Fitting an antibody to a STAS/SEC14 domain-containing protein

This site mixes exposed acidic and amide groups with methionine, leucine and aromatic side chains. A binder must cover the greasy surface while replacing the hydrogen bonds that nearby polar groups make with water. The target is a STAS/SEC14 domain-containing protein from an Anaerolineales bacterium, and the binder is an antibody Fv. All structures and binding outcomes here are computed predictions, with none measured in an assay.

Target sequence: MAHQFQMQDNGILYVKVSGDFTEAELEDYLTQLNAYLAPLSQDERLESFMDATELSNVSPNVRRAVNDFVKDPRFGKTAVYGTNRFVKVLIDFILRASGRTHMRYFTDKDAAWKWLENSN

Starting antibody: VH: QVQLVQSGAEVKKPGSSVKVSCKASGGSFSRHVSSWVRQAPGQGLEWMGRILPKFGTANYAQKFQGRVTITADKSTSTAYMELSSLRSEDTAVYYCARQGNVTTGTGPYTFMAVWGQGTAVTVSS VL: DIQMTQSPSSLSASVGDRVTITCRASQSVDKYLSWYQQKPGKAPKLLIYAASKLASGVPSRFSGSGSGTDFTLTITSLQPEDFATYYCQQSLNYLSTFGQGTKVEIK

Modelled complex:
């Protein structure tokens, strides 16, 4: 299953993740993500809308890698949009393990976009 | 509110290049797409390309691919459009425009809310 | 490239008339469609965005409708200041295209 990146015209990165997110996909995912981090000025942060509505699973090794890289200070707000309980539980686990306060889970798409836009 | 001020009119010879500037004031610059549109005498509007200054990413209409370069300087809130290998048919008024957006569903709808005053470029031998 | 075709290319109308201008896209652009008004010697002015949403300060006699490939701009009671050229513009994805324009002239 593929992941998709699309920079929005308001400077918020749209990321879609689908199916089983495994180690095989992680290297390409991080390479694409880094392309958006690299041009940032010192005071800029990457804001993202992550569409997880089609996400089935995230492998244990990927979960550990995610916990490490979300600590990168170049990340700003990330809204994780999901529509099922499995995704919510998974995201809550990742958030608790990482200690991040800039990542939030939403079941309301418009609320997610509004939250991302309010701080800018 | 937001204002866009373009550089002055230019007269150019065929084969040369022109670089038009567009300085933004009265709002944030980095997070807003800057677009370039031209209009030849008696003709309609022709979209040339755009840039999102935060990431420096530009996209161009196929017609201008290879001849147009759009850049942005975040420190001066200024976008630039450079058109090379000029021909007489490049004689036009060149506009910059700043996109606004309204967010719904999967992302923002975009539109050209604010326009610069235009820069007349004449290409003649 | 998505082609945008406006109809008619020009029209003559009287003050008070209802005017309808159409715009057809060569493929679906969803609701990523805007309308602009341009008077001679001036930069274009935004009227409608997202197919049907009225821009700030635009009189309510202007309205837009449609989605996908077929779009309409309507002026319900033409005023003297409405004699101008009107353009549609698609902005699906990162690339954009204008229609060829519709000139509205005094009858």
């Amino acid at each position: 299953m593929a992941h998709q990146f699309q920079m929005q015209d308001n400077g918020i990165l749209y990321v879609k993740v689908s199916g089983d997110f495994t180690e095989a996909e992680l290297e390409d995912y991080l390479t694409q993500l880094n392309a958006y981090l690299a041009p940032l000025s010192q005071d800029e942060r990457l804001e993202s809308f992550m569409d997880a509505t089609e996400l089935s699973n995230v492998s244990p090794n990927v979960r550990r890698a995610v916990n490490d890289f979300v600590k990168d200070p170049r990340f700003g707000k990330t809204a994780v949009y999901g529509t099922n309980r499995f995704v919510k539980v998974l995201i809550d686990f990742i958030l608790r393990a990482s200690g991040r306060t800039h990542m939030r889970y939403f079941t309301d798409k418009d609320a997610a976009w509004k939250w991302l836009e309010n701080s800018n | 509110q937001v204002q866009l001020v373009q550089s002055g009119a230019e007269v150019k010879k065929p084969g040369s290049s022109v670089k038009v500037s567009c300085k933004a004031s009265g709002g944030s610059f980095s997070r807003h797409v800057s677009s370039w549109v031209r209009q030849a005498p008696g003709q309609g509007l022709e979209w040339m390309g755009r840039i999102l200054p935060k990431f420096g990413t530009a996209n161009y209409a196929q017609k201008f691919q290879g001849r147009v370069t759009i850049t942005a300087d975040k420190s001066t809130s200024t976008a630039y459009m450079e058109l090379s290998s000029l021909r007489s048919e490049d004689t036009a008024v060149y506009y910059c425009a700043r996109q606004g957006n309204v967010t719904t569903g999967t992302g923002p709808y975009t539109f050209m809310a604010v326009w610069g005053q235009g820069t007349a470029v004449t290409v003649s031998s | 490239d998505i082609q945008m075709t406006q109809s008619p290319s020009s029209l003559s109308a009287s003050v008070g008339d209802r005017v309808t201008i159409t715009c057809r896209a060569s493929q679906s652009v969803d609701k990523y469609l805007s309308w602009y008004q341009q008077k001679p010697g001036k930069a274009p002015k935004l009227l409608i965005y997202a197919a049907s949403k009225l821009a700030s300060g635009v009189p309510s006699r202007f309205s837009g409708s449609g989605s996908g490939t077929d779009f309409t701009l309507t002026i319900t009671s033409l005023q003297p200041e409405d004699f101008a050229t009107y353009y549609c513009q698609q902005s699906l994805n990162y690339l954009s295209t204008f229609g060829q324009g519709t000139k509205v002239e005094i009858k």

Numbering is sequential along each chain. H: and L: mark the antibody's heavy and light chains, and unprefixed residues belong to the target. Each mutant is compared with the parent sequence, meaning the best design so far.

At the start, H:Val33, H:Arg50, H:Gln99 and H:Thr110 surround Asp9, on a target loop. H:Leu52 and H:Phe55 of CDR-H2 rest against Met7, and L:Tyr94 hydrogen-bonds to its backbone. H:Lys54 pairs with Glu47, framework H:Lys74 pairs with Glu44, and CDR-H3 reaches the helix carrying Trp113.

The first mutant has tyrosine in place of H:Arg31, glutamine in place of H:Arg50 and leucine in place of H:Pro108. The prediction is a large regression from the parent sequence. The arginines formed salt bridges with Glu47 and Asp9, respectively, while the proline only grazed the Asp9 loop. Removing positive charge opposite acids is a plausible cause, but the mutant cannot be placed reliably on the target.

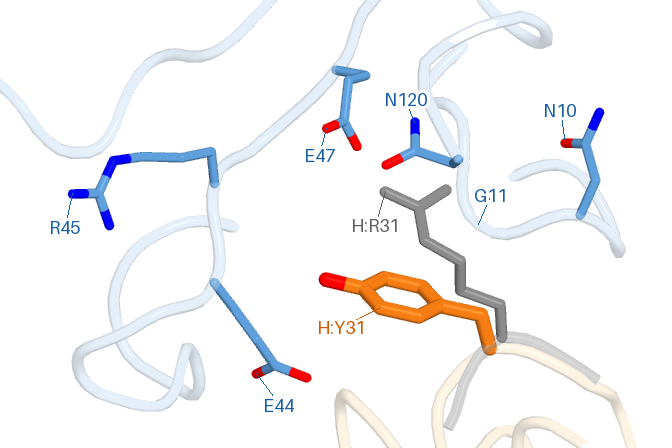
Tyrosine in place of H:Arg31, overlaid on the parent's pose near Glu44, Glu47 and Asn120, with the old side chain gray, the new one orange and target residues blue. Only one of the repeated predictions is pictured each time, with dashes for its possible hydrogen bonds; the text follows the consensus of the predictions, so the two can differ.

Introduced alone, glutamine in place of H:Pro108 improves predicted binding. Proline cannot donate a hydrogen bond, whereas the new CDR-H3 residue bonds to Asn10 and the backbone of Asp9. This better match to a polar loop seems to outweigh the loss of the salt bridge between H:Lys54 and Glu47. The mutant becomes the parent sequence.

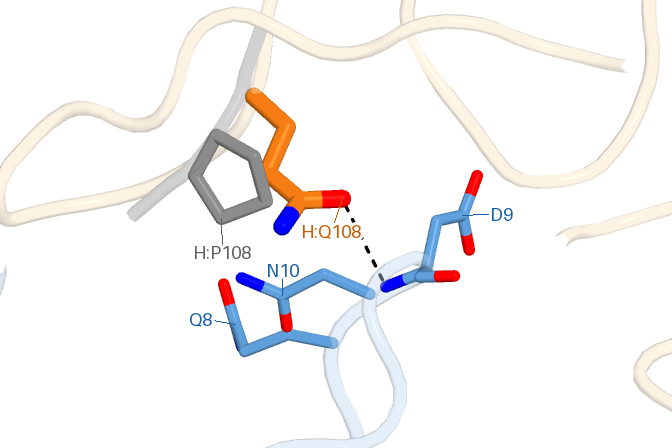
Glutamine in place of H:Pro108, beside Gln8, Asp9 and Asn10.

With valine in place of H:Asn101, the binding outlook is likely negative. The asparagine, also in CDR-H3, hardly met Asp9 and Asn10, and valine settles against both. Meanwhile H:Gln108 trades its hydrogen bond with Asn10 for one with Gln8. These changes do not clearly explain the decline, and the swap is set aside.

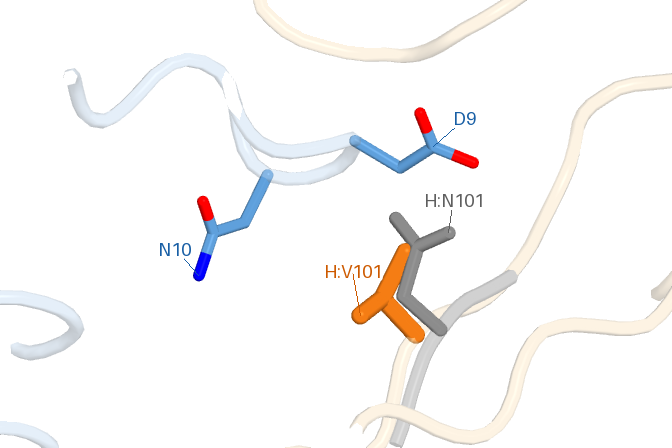
Valine in place of H:Asn101, beside Asp9 and Asn10.

Next come glycine in place of H:Ser30, alanine in place of H:Thr104 and lysine in place of H:Gly107, giving a large predicted regression. The serine hydrogen-bonded to Glu44, the threonine brushed Trp113, and the glycine had no lasting contact. Adding and removing glycines can alter loop shape, but without a trustworthy model of the complex this remains a guess.

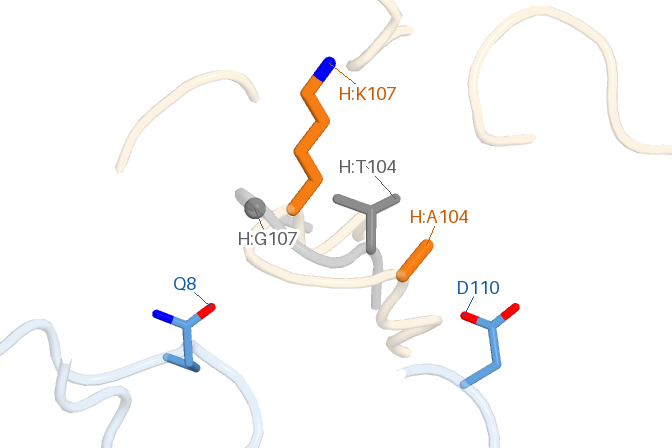
Alanine in place of H:Thr104 and lysine in place of H:Gly107, with Gln8 and Asp110.

Together, lysine in place of H:Arg31, valine in place of H:Asn101 and aspartate in place of H:Thr106 improve predicted binding. The CDR-H1 lysine gives up arginine's salt bridge with Glu47 and only skims Asp9 to Gly11. Valine again lies against Asp9 and Asn10, position H:106 stays out of steady contact, and H:Gln108 loses its hydrogen bonds to that loop. The contacts do not account for the gain. All three swaps are carried forward, including a valine that was unfavorable alone, so a swap's value may depend on its company.

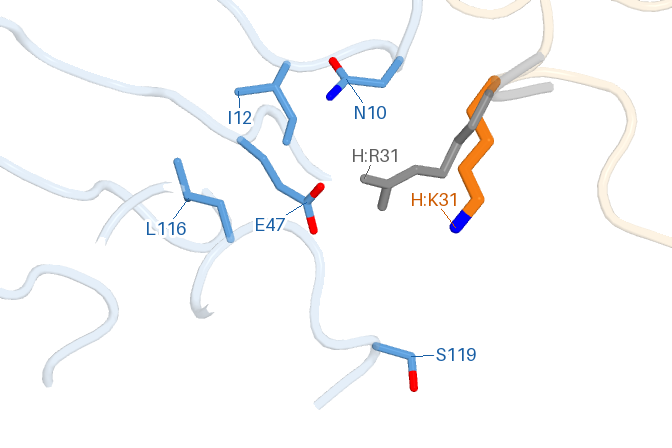
Lysine in place of H:Arg31, with Asn10, Ile12, Glu47, Leu116 and Ser119.

For arginine in place of H:Lys31, tyrosine in place of both H:Lys54 and H:Phe55, and lysine in place of L:Tyr94, the outlook is likely very negative. The antibody shifts on the target. Arginine regains Glu47 and bonds to Gly11, while H:Tyr54 exchanges lysine's bond to the Arg45 backbone for one to the Tyr36 backbone. H:Phe55 had nestled among Met7, Gly11, Tyr36, Pro39, Leu40 and Leu46, but its replacement keeps only Met7, perhaps because a hydroxyl suits that greasy pocket poorly. H:Leu52 and L:Lys94 lose hold of Met7, and H:Lys74 leaves Ser41 and Glu44. No single swap can be blamed.

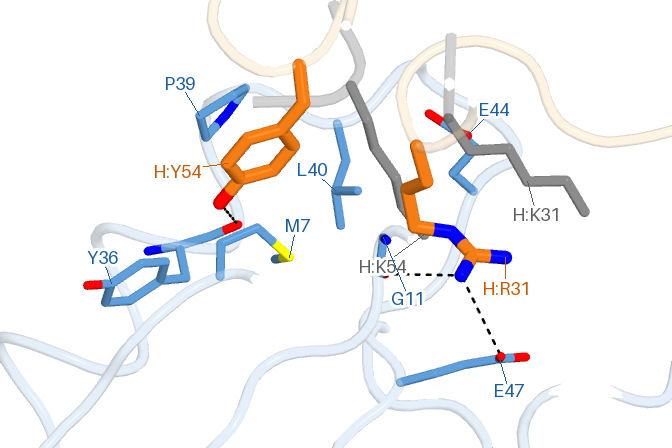
Arginine in place of H:Lys31 and tyrosine in place of H:Lys54, with Met7, Gly11, Tyr36, Leu40 and Glu47.

Another mutant combines tyrosine in place of H:Lys54, arginine in place of H:Thr110 and valine in place of L:Tyr94. It is predicted to fall far behind the parent sequence. Arginine adds a salt bridge where threonine simply leaned on Asp9, but valine loses the bond to the Met7 backbone. H:Tyr54 again turns to Met7, Pro39 and Tyr36, while H:Leu52 loses Met7 and H:Phe55 loses Gly11 and Leu40. Both H:Tyr54 mutants disturb this hydrophobic patch, suggesting that the extra ring crowds its neighbors.

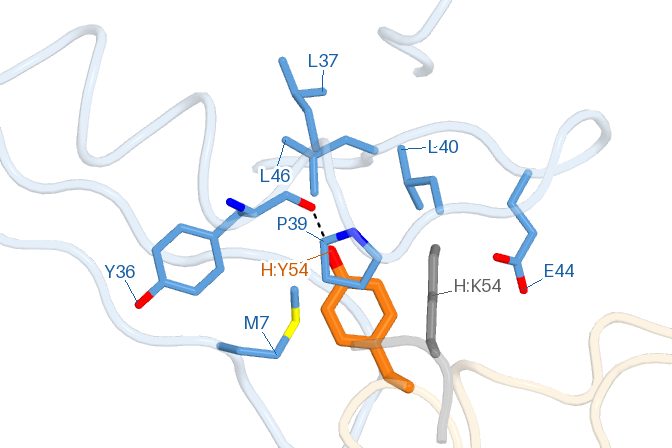
Tyrosine in place of H:Lys54, with Met7, Tyr36, Pro39, Leu40 and Glu44.

On its own, arginine in place of H:Ser30 impairs predicted binding. The serine's hydrogen bond to Glu44 gives way to salt bridges with Asp43 and Glu44, so the contacts alone would suggest a gain. Possibly these exposed ion pairs fail to repay the cost of shedding water and immobilizing a long side chain.

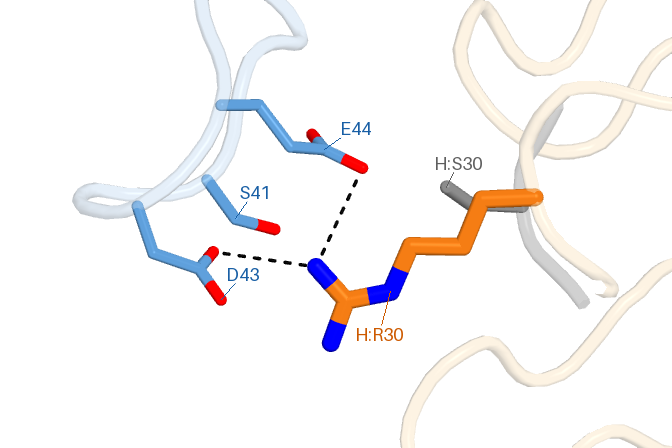
Arginine in place of H:Ser30, with Ser41, Asp43 and Glu44.

With aspartate in place of H:Arg50, arginine in place of H:Thr104 and asparagine in place of H:Gln108, the outlook is likely very negative. No dependable binding arrangement emerges. In the parent, the threonine just reaches Asp110, the glutamine rests on Gln8, and H:Arg50 pairs with Asp9. Setting an acid opposite Asp9 should be repulsive, making that swap the leading suspect.

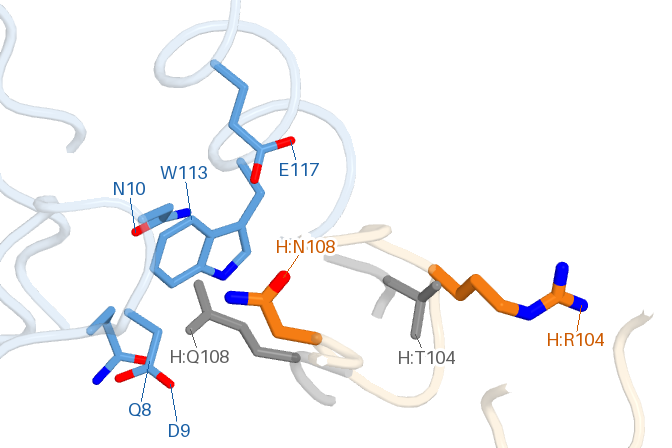
Asparagine in place of H:Gln108 and arginine in place of H:Thr104, overlaid on the parent's pose near Gln8, Asp9, Trp113 and Glu117.

Tyrosine in place of H:Val33, aspartate in place of H:Phe55, histidine in place of H:Gly105 and leucine in place of H:Gln108 give a large predicted regression. The old residues met Asp9, the hydrophobic pocket, Asp110 and Gln8, respectively, and the mutant's position is too uncertain to assign new contacts. Burying a carboxylate among leucines would be costly, although the other swaps may contribute.

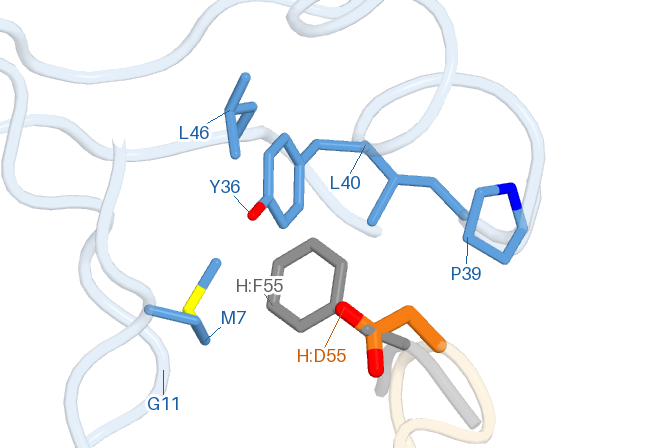
Aspartate in place of H:Phe55, overlaid on the parent's pose among Met7, Gly11, Tyr36, Pro39, Leu40 and Leu46.

Introduced together, arginine in place of H:His32, isoleucine in place of H:Thr103, lysine in place of H:Thr104 and threonine in place of H:Tyr109 improve predicted binding. Isoleucine gives up threonine's hydrogen bond to Glu117 but covers Gln8 as well as Trp113, whose ring suits a nonpolar neighbor. H:Arg32 now grazes Asp9 and Asn10, H:104 still only brushes Asp110, and H:109 has no steady partner. Elsewhere, H:Lys31 pairs with Glu47 and H:Gln108 bonds to Asp9, while H:Lys54 slips off Glu44. Added positive charge may also help near these acids. The credit belongs to the set, which enters the parent sequence.

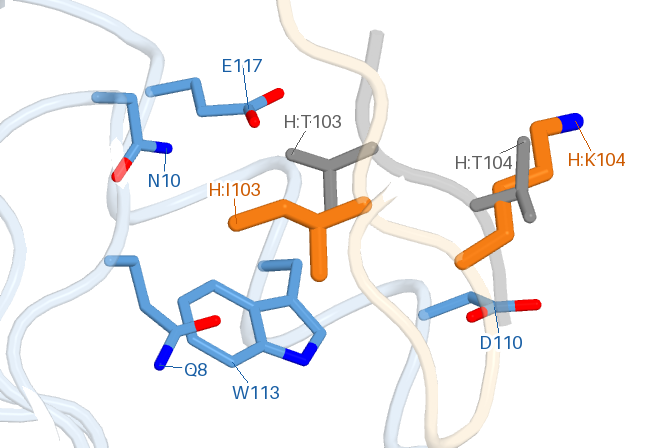
Isoleucine in place of H:Thr103 and lysine in place of H:Thr104, with Gln8, Asp110, Trp113 and Glu117.

For threonine in place of H:Ala58, the outlook is likely neutral. Neither residue at this CDR-H2 position holds a contact with the target, which probably explains the indifference. The parent keeps its alanine.

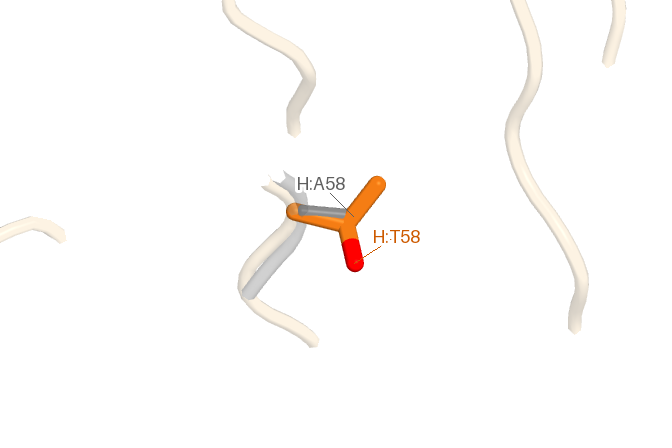
Threonine in place of H:Ala58, with no target residue near enough to draw.

Tyrosine in place of H:Arg32, threonine in place of H:Leu52, arginine in place of H:Lys54 and glutamate in place of H:Gly105 bring a large predicted regression. The mutant has no reliable placement. The swaps remove an arginine near Asp9, shrink the leucine covering Met7, enlarge the lysine against Leu40, and put an acid where glycine's backbone bonded to Asp110. Any of these could hurt.

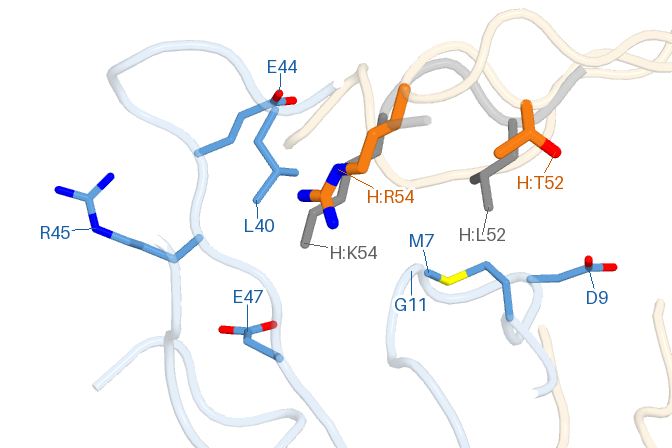
Arginine in place of H:Lys54 and threonine in place of H:Leu52, overlaid on the parent's pose near Met7, Leu40, Arg45 and Glu47.

In combination, asparagine in place of both H:Lys31 and H:Ile103, lysine in place of H:Gln108 and histidine in place of L:Tyr94 severely impair predicted binding. Histidine keeps the bond to the Met7 backbone and adds one to Asp9. However, H:31 loses Glu47, H:103 leaves Gln8 and Trp113, and H:108 stops bonding to Asp9. H:Gln99 and H:Val101 also let go of that loop. The broad loosening of CDR-H3 probably outweighs the few bonds gained.

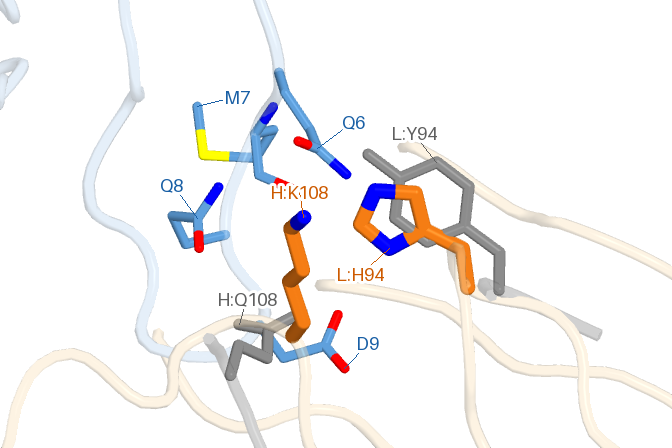
Histidine in place of L:Tyr94 and lysine in place of H:Gln108, with Gln6, Met7, Gln8 and Asp9.

With lysine in place of L:Tyr94 alone, the outlook is likely neutral. Lysine makes the same kind of hydrogen bond to the Met7 backbone, suggesting that this CDR-L3 position can do without a ring. The earlier mutant containing this swap may therefore have suffered from its other changes, though its parent differed. The tyrosine stays.

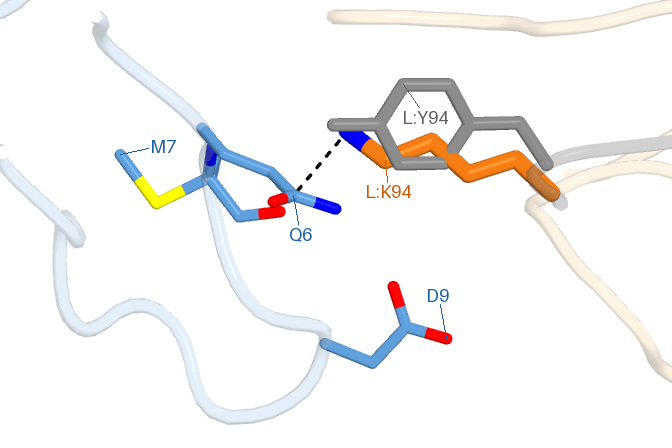
Lysine in place of L:Tyr94, with Gln6, Met7 and Asp9.

The best design overall carries H:Lys31, H:Arg32, H:Val101, H:Ile103, H:Lys104, H:Asp106, H:Gln108 and H:Thr109. It is predicted to bind far better than the starting antibody, with moderate confidence in the modelled interface.

Final antibody: VH: QVQLVQSGAEVKKPGSSVKVSCKASGGSFSKRVSSWVRQAPGQGLEWMGRILPKFGTANYAQKFQGRVTITADKSTSTAYMELSSLRSEDTAVYYCARQGVVIKGDGQTTFMAVWGQGTAVTVSS VL: DIQMTQSPSSLSASVGDRVTITCRASQSVDKYLSWYQQKPGKAPKLLIYAASKLASGVPSRFSGSGSGTDFTLTITSLQPEDFATYYCQQSLNYLSTFGQGTKVEIK

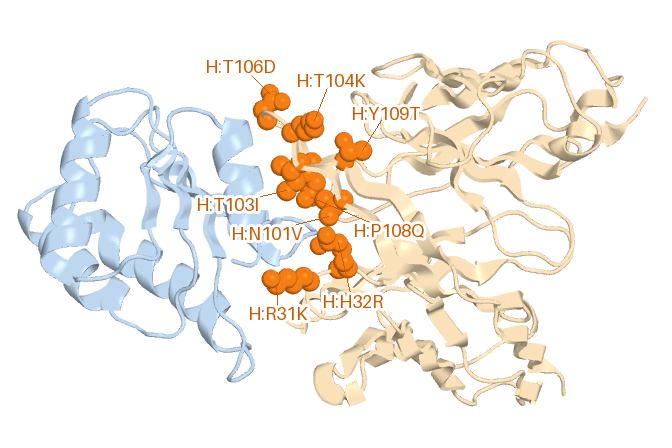
The whole final complex, with the target pale blue, the antibody pale orange and side chains that differ from the start shown as orange spheres.

The predictions favor a binder that surrounds Asp9 with a positive charge at H:50 and amides at H:99 and H:108, supported by compact side chains at H:33 and H:110. Glutamine at H:108 is the only gain traced to a single swap. They also favor hydrophobic cover, with H:Leu52 on Met7, H:Phe55 in the pocket bounded by Tyr36, Leu40 and Leu46, and H:Ile103 on Trp113. Around the edge, the favored arrangement has lysines at H:31, H:54 and H:74 meeting Glu47, the Arg45 backbone and Glu44, a small hydroxyl at H:30, glycine at H:105, and a hydrogen-bond donor at L:94.

The predictions disfavor arginine at H:30 and, less certainly because the swaps came in groups, loss of the charge at H:50, tyrosine at H:54, polar groups at H:55 and added bulk at H:105. Extra salt bridges alone do not ensure better predicted binding, and the favored designs all keep the Asp9 loop and the hydrophobic pocket engaged together.